# Antibody Fv variants against an Agaricomycetes DRBM domain-containing protein

Target, a DRBM domain-containing protein from Agaricomycetes: MSSVDQWRMELNNYLQRSQQTGILSWEVTSSGPPHARIWTAVAYIRGVEYGHASASTSAGAKEEAARQTLSALRAERAGY

Starting Fv, with heavy (HC) and light (LC) chains each numbered sequentially: VH: QITLKESGPTLVKPTQTLTLTCTFSGFPFSTPGIQMSWIRQPPGKALEWLASINVRDKKQYNPSLKSRLTVTKDTSKNQVVLTMTNMDPVDTATYYCARQYSFYIEYWGQGTLVTVSS VL: DIQMTQSPSSLSTSVGDRVTITCRASQDILKNVAWYQQKPGKAPKLLIYDADRLYSGVASRFSGSGSGTDFTFTISSLQPEDVATYFCQQDENYPYTFGQGTKLEIK

Modelled complex:
């Protein structure tokens, strides 16, 4: 269970250390036939896209988008 | 080389609708973190941010003007279009198209002065 | 809306002098400030982002500092080409808002 949401947990922890958890928002959509649905998740930091990914599940899409978001925040050192 | 150019009417009458087109080149609009923004500056006054749009059609509007503004895009033509309804003489300003990366505005067009007068 | 109050409104000083311009935000915006230079009839140019980071290609005599509500922009040694109006801008929250500007002249 914990490995399925590792990056979302790490991203939330990163934002909590700076008291900025409220700046993260998500847009999640899906497409395709029911048995082959593709989920797309987009992560936004203060309204700017920091991550996007597609996967066979919404959770998987969010995990990869969270990984991308955390990587970008660390590289930019935004707000810290 | 990144270029941005505003086009549209330079004179409109009160109550008319303004339509401005920004044609841009030299970067992929699909690059994460990129937004196209519209900012205006009345003569001798501060800049005012109007709207932004990204490749995924995520739109942001200045709340004080939201009922009058529409921003759209045509990615195949590298264009972003601003529409502002019910123009008034106080809306006379230079209108800039700009490329925003992350939270800051890196590249600005030269701007186009739009005068609203009878 | 977050209001940015900039001071002074104008400044006249000599080539080689140190110039300091300040902005105050109406609420805590962390380091979410950018500074722009605008010459008459031209679009703004980005100089400083994230309060203290120099944008690529910008001369090192320009700098910024501050966090929270109080921010400072500095030109370490004024040059003739620095005659312009300077603006701060907050990017903490929509709508993005700008200071009224500081007109810098050489006496």
């Amino acid at each position: 269970m914990s490995s399925v949401d590792q990056w979302r947990m790490e991203l939330n922890n990163y934002l909590q250390r700076s008291q900025q958890t409220g700046i993260l928002s998500w847009e999640v959509t899906s497409s395709g036939p029911p048995h082959a649905r593709i989920w797309t998740a987009v992560a936004y930091i203060r309204g700017v896209e920091y991550g996007h990914a597609s996967a066979s599940t919404s959770a998987g899409a969010k995990e990869e988008a969270a990984r991308q978001t955390l990587s970008a925040l660390r590289a930019e050192r935004a707000g810290y | 080389q990144i270029t941005l150019k505003e086009s549209g009417p330079t004179l409109v009458k009160p109550t008319q609708t303004l339509t401005l087109t920004c044609t841009f080149s030299g970067f992929p609009f699909s690059t994460p973190g990129i937004q196209m923004s519209w900012i205006r500056q009345p003569p001798g006054k501060a800049l005012e941010w109007l709207a932004s749009i990204n490749v995924r059609d995520k739109k942001q509007y200045n709340p004080s003007l939201k009922s009058r503004l529409t921003v759209t895009k045509d990615t195949s033509k590298n264009q972003v279009v601003l529409t502002m309804t019910n123009m008034d003489p106080v809306d006379t300003a230079t209108y800039y198209c700009a490329r925003q990366y992350s939270f800051y505005i890196e590249y600005w067009g030269q701007g186009t002065l739009v005068t609203v007068s009878s | 809306d977050i209001q940015m109050t900039q001071s002074p409104s104008s400044l006249s000083t000599s080539v080689g002098d140190r110039v300091t311009i300040t902005c105050r935000a109406s609420q805590d915006i962390l380091k979410n400030v950018a500074w722009y230079q605008q010459k008459p009839g031209k679009a703004p140019k980005l100089l400083i982002y994230d309060a203290d980071r120099l944008y690529s290609g910008v001369a090192s005599r320009f700098s910024g500092s501050g966090s929270g509500t109080d921010f400072t922009f500095t030109i370490s040694s004024l040059q003739p080409e620095d005659v312009a109006t300077y603006f701060c801008q907050q990017d903490e929250n929509y709508p993005y808002t700008f200071g009224q500007g500081t007109k810098l002249e050489i006496k």

All structures and binding outcomes here come from computation rather than experiment.

## 1. LC N32->D and LC Y94->E

Incorporating LC N32->D and LC Y94->E is predicted to reduce affinity. In the starting design, LC N32 hydrogen-bonds to target R46, and LC Y94 grazes target R46 and G47. Acids might seem suited to a nearby arginine, but this candidate cannot be placed reliably on the target, so contacts do not explain the loss. The starting design remains the incumbent.

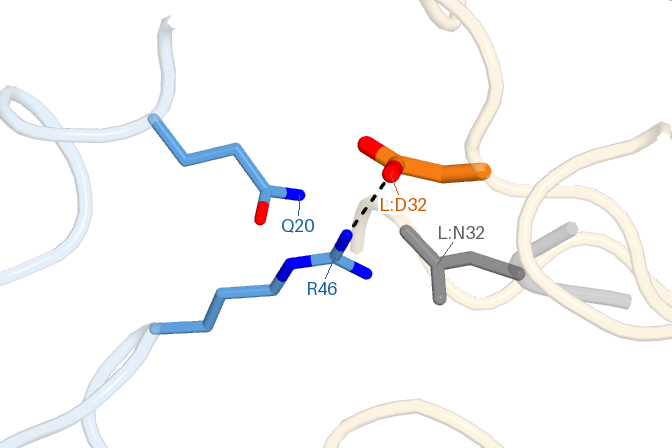
LC N32->D beside target Q20 and R46, with the old side chain gray, the new one orange and target residues blue. Here and below, any dashes link polar atoms that lie close in one sampled model; a bond that most other predictions lack is treated as absent in the text.

## 2. LC E92->M and LC Y94->F

Pairing LC E92->M with LC Y94->F leaves the modelled hold on the target far tighter than the incumbent's. LC 92 trades a backbone hydrogen bond to target R46 for light contact with target I23 and R46. Without its hydroxyl, the LC 94 ring settles against target G47 and V48, a plausible nonpolar match. HC P32 gains packing with target Y50 and A72, and HC Y101 with target E76, although HC K58 loses its salt bridge to target E27. Both mutations carry forward.

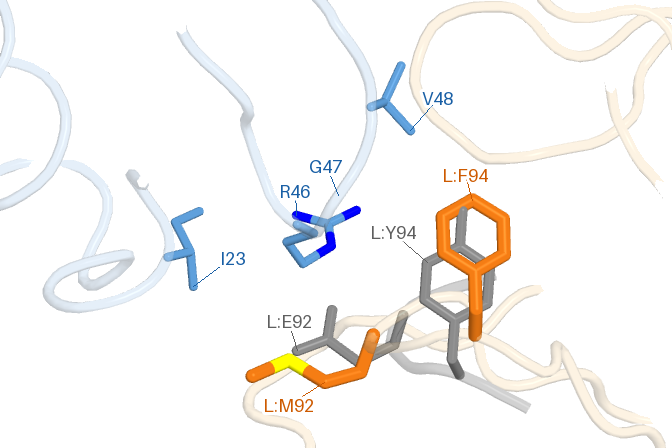
LC Y94->F and LC E92->M with target I23, R46, G47 and V48.

## 3. HC F103->W and LC N32->S

Computationally, the candidate carrying HC F103->W and LC N32->S binds much less favorably than the incumbent. HC F103 normally nestles among target I45, R46, V48 and Y50, while LC N32 hydrogen-bonds to target R46. Tryptophan may be too bulky, or serine too short, but no dependable structure emerges to check either idea. Neither is kept.

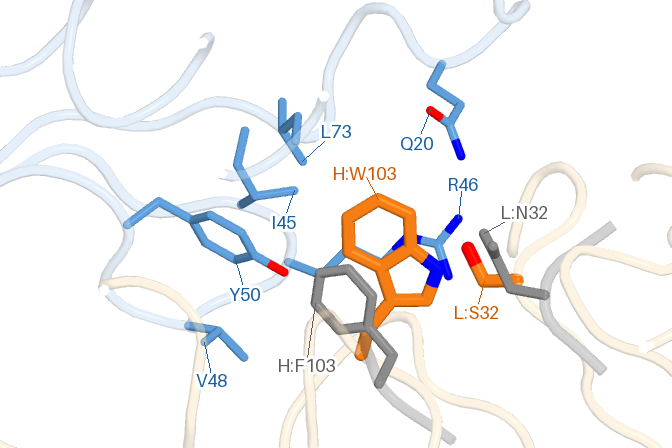
HC F103->W and LC N32->S with target I45, R46, V48 and Y50.

## 4. LC D91->N

The expected effect of LC D91->N on affinity is detrimental. The backbone hydrogen bond to target R46 survives, but the salt bridge becomes an ordinary hydrogen bond. Packing also lapses between HC P32 and target A72, and between LC F94 and target V48. Since aspartate and asparagine are similar in size, the missing charge is the likely cause. LC D91 stays.

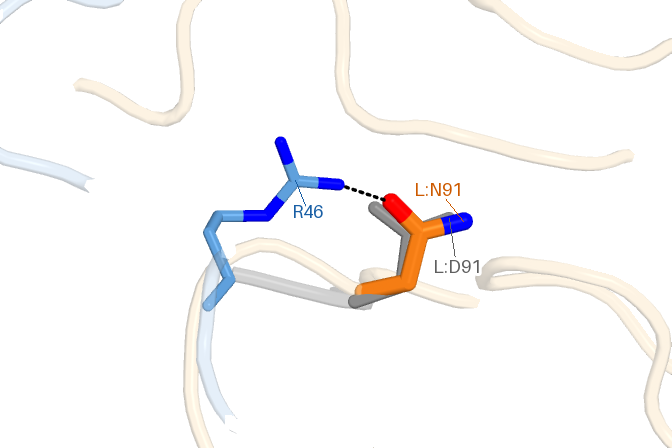
LC D91->N beside target R46.

## 5. HC G33->A and HC S102->M

Once HC G33->A and HC S102->M are introduced, the Fv is predicted to become a much weaker binder. In the incumbent, HC G33 skims target V48, E49, Y50 and E76, and HC S102 hydrogen-bonds to that glutamate. An added methyl could crowd this surface, and methionine lacks serine's hydroxyl, but the candidate's placement is too uncertain to tell. Both are dropped.

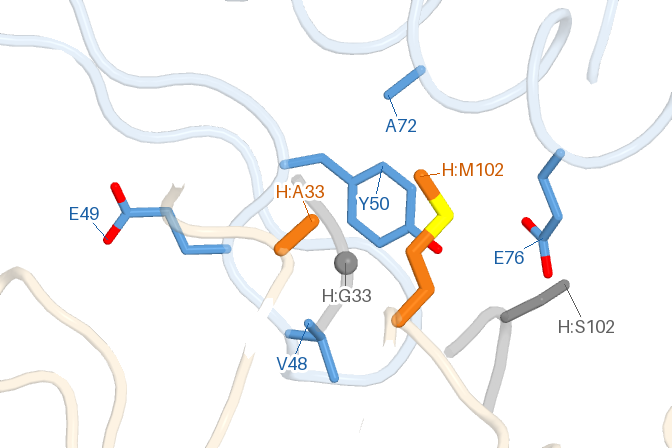
HC S102->M and HC G33->A with target V48, E49, Y50, A72 and E76.

## 6. LC Y49->M and LC M92->Q

Carrying LC Y49->M and LC M92->Q, the Fv is expected to attach far less firmly. The original contacts are faint: framework residue LC Y49 brushes target Y80, and LC M92 brushes target I23 and R46. With no trustworthy arrangement for the new complex, the size of the loss goes unexplained. The incumbent stands.

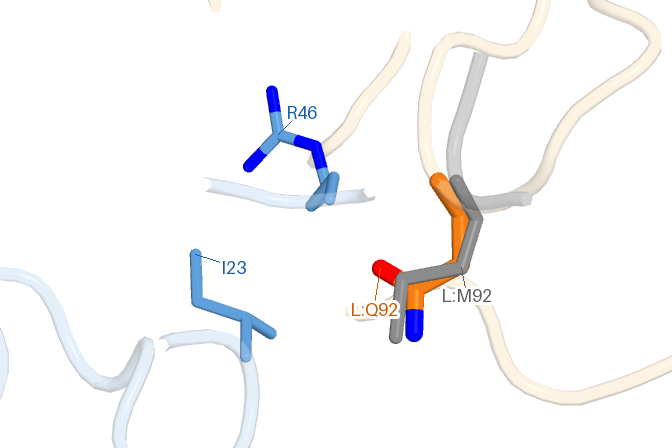
LC M92->Q beside target I23 and R46.

## 7. HC Q35->V and HC S102->H

Incorporating HC Q35->V and HC S102->H lowers predicted affinity. Histidine retains a hydrogen bond to target E76, adds one to target Y50 and rests against target V48 and Y50. However, the shorter valine loses glutamine's contact with target V48, while HC P32 leaves target Y50 and A72 and HC Y101 leaves target E76. These losses may outweigh the local gains. Neither mutation is retained.

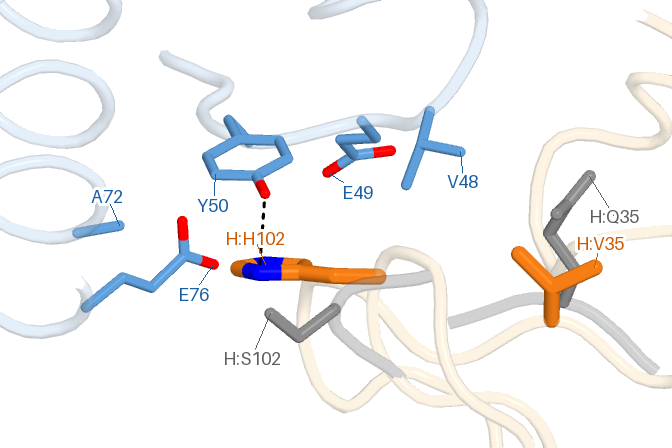
HC S102->H and HC Q35->V with target V48, Y50 and E76, the old binder overlaid on the new pose.

## 8. HC Q60->R

HC Q60->R leaves the computed hold on the target tighter than the incumbent's. Glutamine at this CDR-H2 position only just reaches target G47, whereas arginine hydrogen-bonds to its backbone. The longer side chain probably brings a donor within range of the carbonyl. Although LC L30 loses its packing against target Q20, this candidate becomes the incumbent.

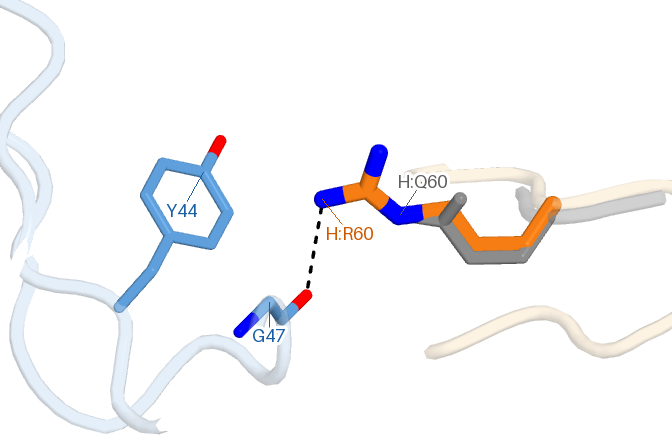
HC Q60->R beside target Y44 and G47.

## 9. LC M92->E

Computationally, the candidate carrying LC M92->E binds far less favorably than the incumbent. Restoring the starting glutamate removes the slight contact with target I23, leaving only a graze of target R46, and LC F94 comes away from target V48. This isolated change shows that methionine matters more than its sparse contacts suggest, perhaps because a nonpolar side chain helps seat CDR-L3. LC M92 stays.

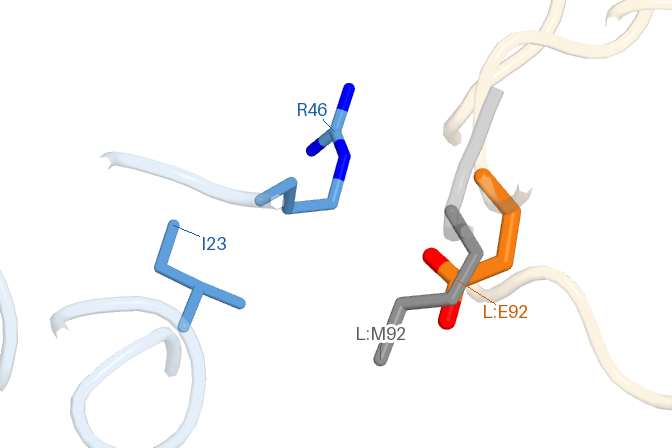
LC M92->E beside target I23 and R46.

## 10. HC S102->Y and LC F94->Y

The predicted effect of HC S102->Y with LC F94->Y on affinity is beneficial. HC 102 gives up its hydrogen bond to target E76 and lays its new ring against target Y50 and A72, a surface that plausibly suits an aromatic. LC 94 keeps contact with target G47 but loses target V48.

The pose also shifts. HC Y104 now hydrogen-bonds to target E76 and packs against it in place of HC Y101, HC K58 regains its salt bridge to target E27, and HC P32 loses its packing. Neither mutation can be credited alone, and both carry forward.

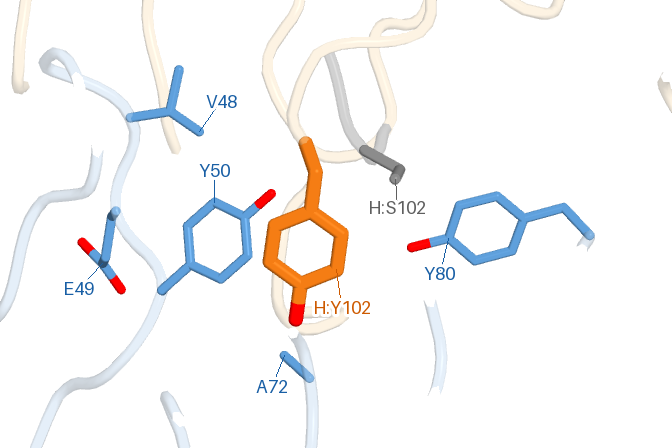
HC S102->Y with target V48, Y50, A72 and Y80, the old binder overlaid on the new pose.

## 11. LC S56->M

Once LC S56->M is introduced, the modelled Fv is neither appreciably tighter nor weaker as a binder. This CDR-L2 position hydrogen-bonds to target Y80 backbone to backbone with either residue, which probably explains why the side chain matters little. The incumbent keeps its serine.

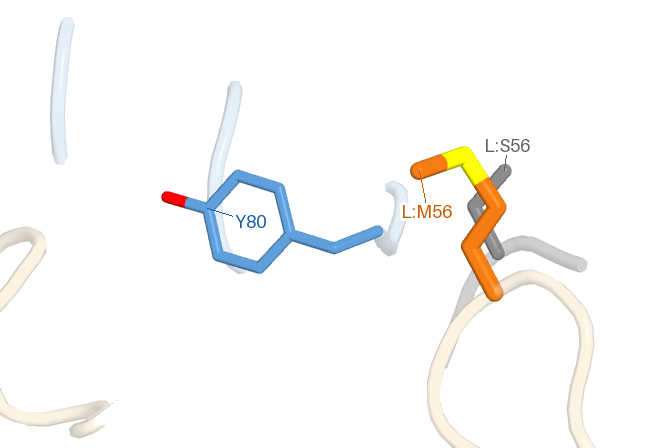
LC S56->M beside target Y80.

## 12. LC N32->R and LC Y49->F

Carrying LC N32->R and LC Y49->F, the Fv is predicted to attach much less firmly. LC 32 replaces its hydrogen bond to target R46 with a positive charge pressed against that arginine, which is likely repulsive. In the incumbent, LC Y49 lies against target Y80 and hydrogen-bonds to its backbone; phenylalanine does neither. HC Y104 also disengages from target E76. Both mutations are discarded.

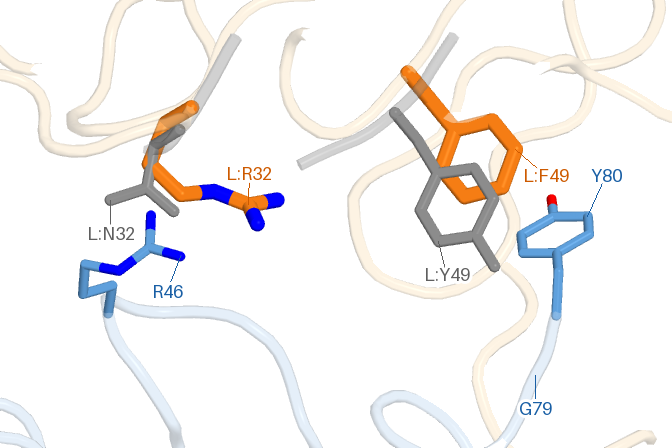
LC N32->R and LC Y49->F with target R46, G79 and Y80.

## 13. HC R56->K and LC Y49->F

Incorporating HC R56->K and LC Y49->F is expected to reduce affinity sharply. Lysine preserves the salt bridge to target E49 and the contact with target H52, but lacks arginine's packing against the glutamate. LC F49 again loses target Y80, and the links from HC K58 to target E27 and from HC Y104 to target E76 lose their salt bridge and hydrogen bond, respectively. The missing LC 49 hydroxyl is a suspect shared with candidate 12, though it is not tested alone. The incumbent holds.

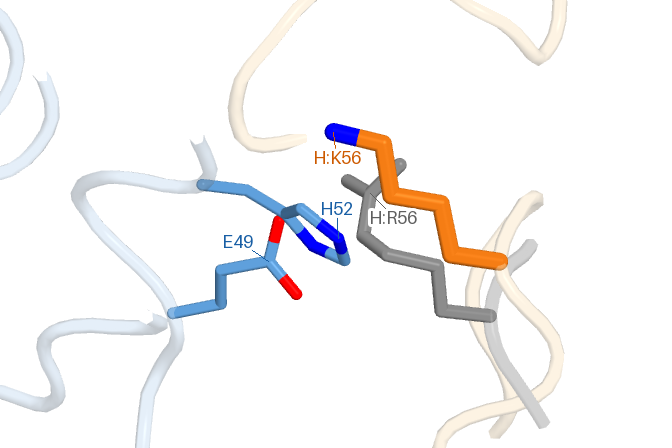
HC R56->K beside target E49 and H52.

## 14. LC R53->D and LC Y94->H

LC R53->D with LC Y94->H leaves the predicted hold looser than the incumbent's. Histidine covers target G47 as tyrosine does. Aspartate, however, loses arginine's packing against target R77 and its hydrogen bonds to the backbone of target R77 and A78. A short carboxylate cannot donate those bonds, making it the likelier cause, despite new contact between HC E106 and target Y80. Neither mutation is kept.

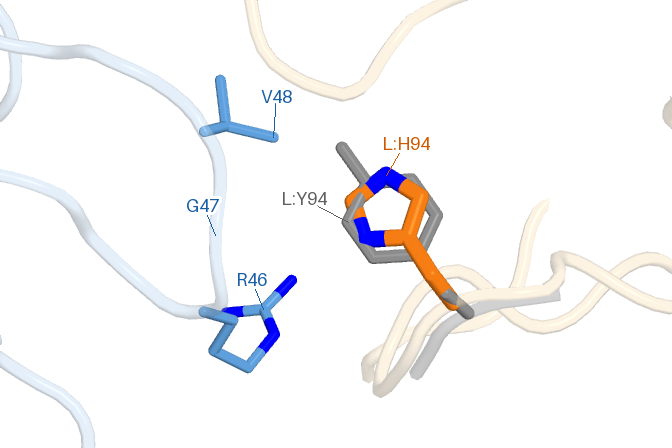
LC Y94->H beside target R46, G47 and V48.

## 15. HC R60->Q and LC Y94->Q

Computationally, the candidate carrying HC R60->Q and LC Y94->Q binds much less favorably than the incumbent. HC Q60 still hydrogen-bonds to the backbone of target G47, but both positions stop packing against that glycine. Hydrogen bonds from HC Y104 to target E76 and from LC R53 to target A78 also disappear. Uncovering the glycine may loosen the wider interface, and the incumbent is retained.

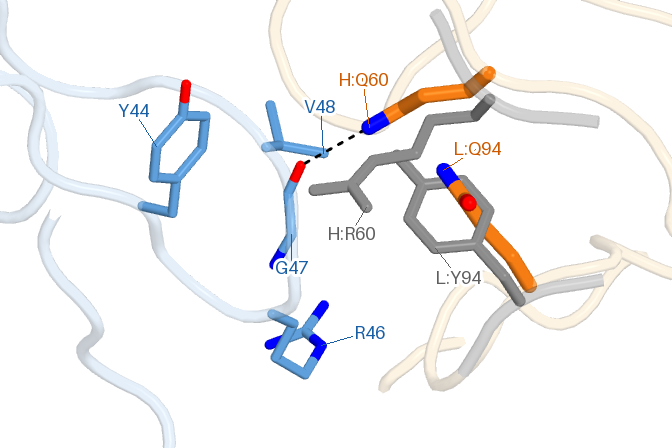
HC R60->Q and LC Y94->Q with target Y44, R46, G47 and V48.

## The top-ranked design

Candidate 10 ranks highest, with a confidently modelled interface and far better predicted binding than the start. Its net mutations are HC Q60->R, HC S102->Y and LC E92->M.

Its sequence: VH: QITLKESGPTLVKPTQTLTLTCTFSGFPFSTPGIQMSWIRQPPGKALEWLASINVRDKKRYNPSLKSRLTVTKDTSKNQVVLTMTNMDPVDTATYYCARQYYFYIEYWGQGTLVTVSS VL: DIQMTQSPSSLSTSVGDRVTITCRASQDILKNVAWYQQKPGKAPKLLIYDADRLYSGVASRFSGSGSGTDFTFTISSLQPEDVATYFCQQDMNYPYTFGQGTKLEIK

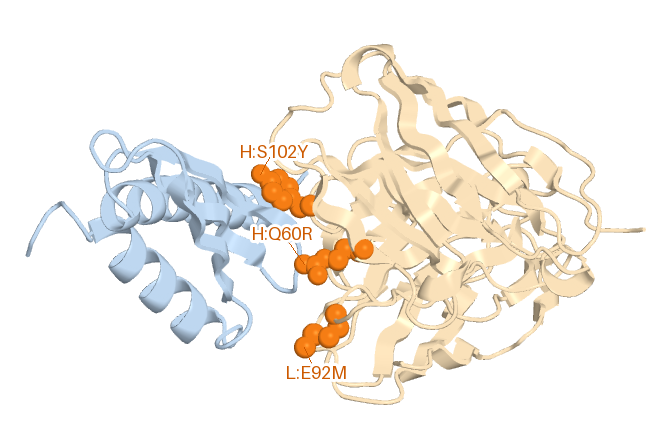
The whole final complex, target pale blue and binder pale orange, with side chains that differ from the start as orange spheres.

## What this target wants from a binder

Around target R46, the predictions favor an acid at LC 91 and methionine over glutamate at LC 92, each supported by a single mutation. A neutral amide at LC 32 and phenylalanine at HC 103 complete that site. Target G47 appears best covered by arginine at HC 60, also tested alone, and an aromatic ring at LC 94.

The remaining preferences rest on paired mutations and modelled contacts. They point to tyrosine at HC 102 against target Y50 and A72, provided HC Y104 can take over target E76. Basic residues at HC 56 and HC 58 complement target E49 and E27. The target's C-terminal backbone suits hydrogen-bond donors, namely tyrosine at LC 49 and arginine at LC 53, while LC 56 accepts serine or methionine.

The predictions argue against neutralizing LC D91, placing positive charge at LC 32, putting glutamate at LC 92, removing the LC 94 ring or stripping the donors from LC 49 and LC 53. Extra bulk at HC 33 or HC 103 is also suspect, though that evidence is less direct.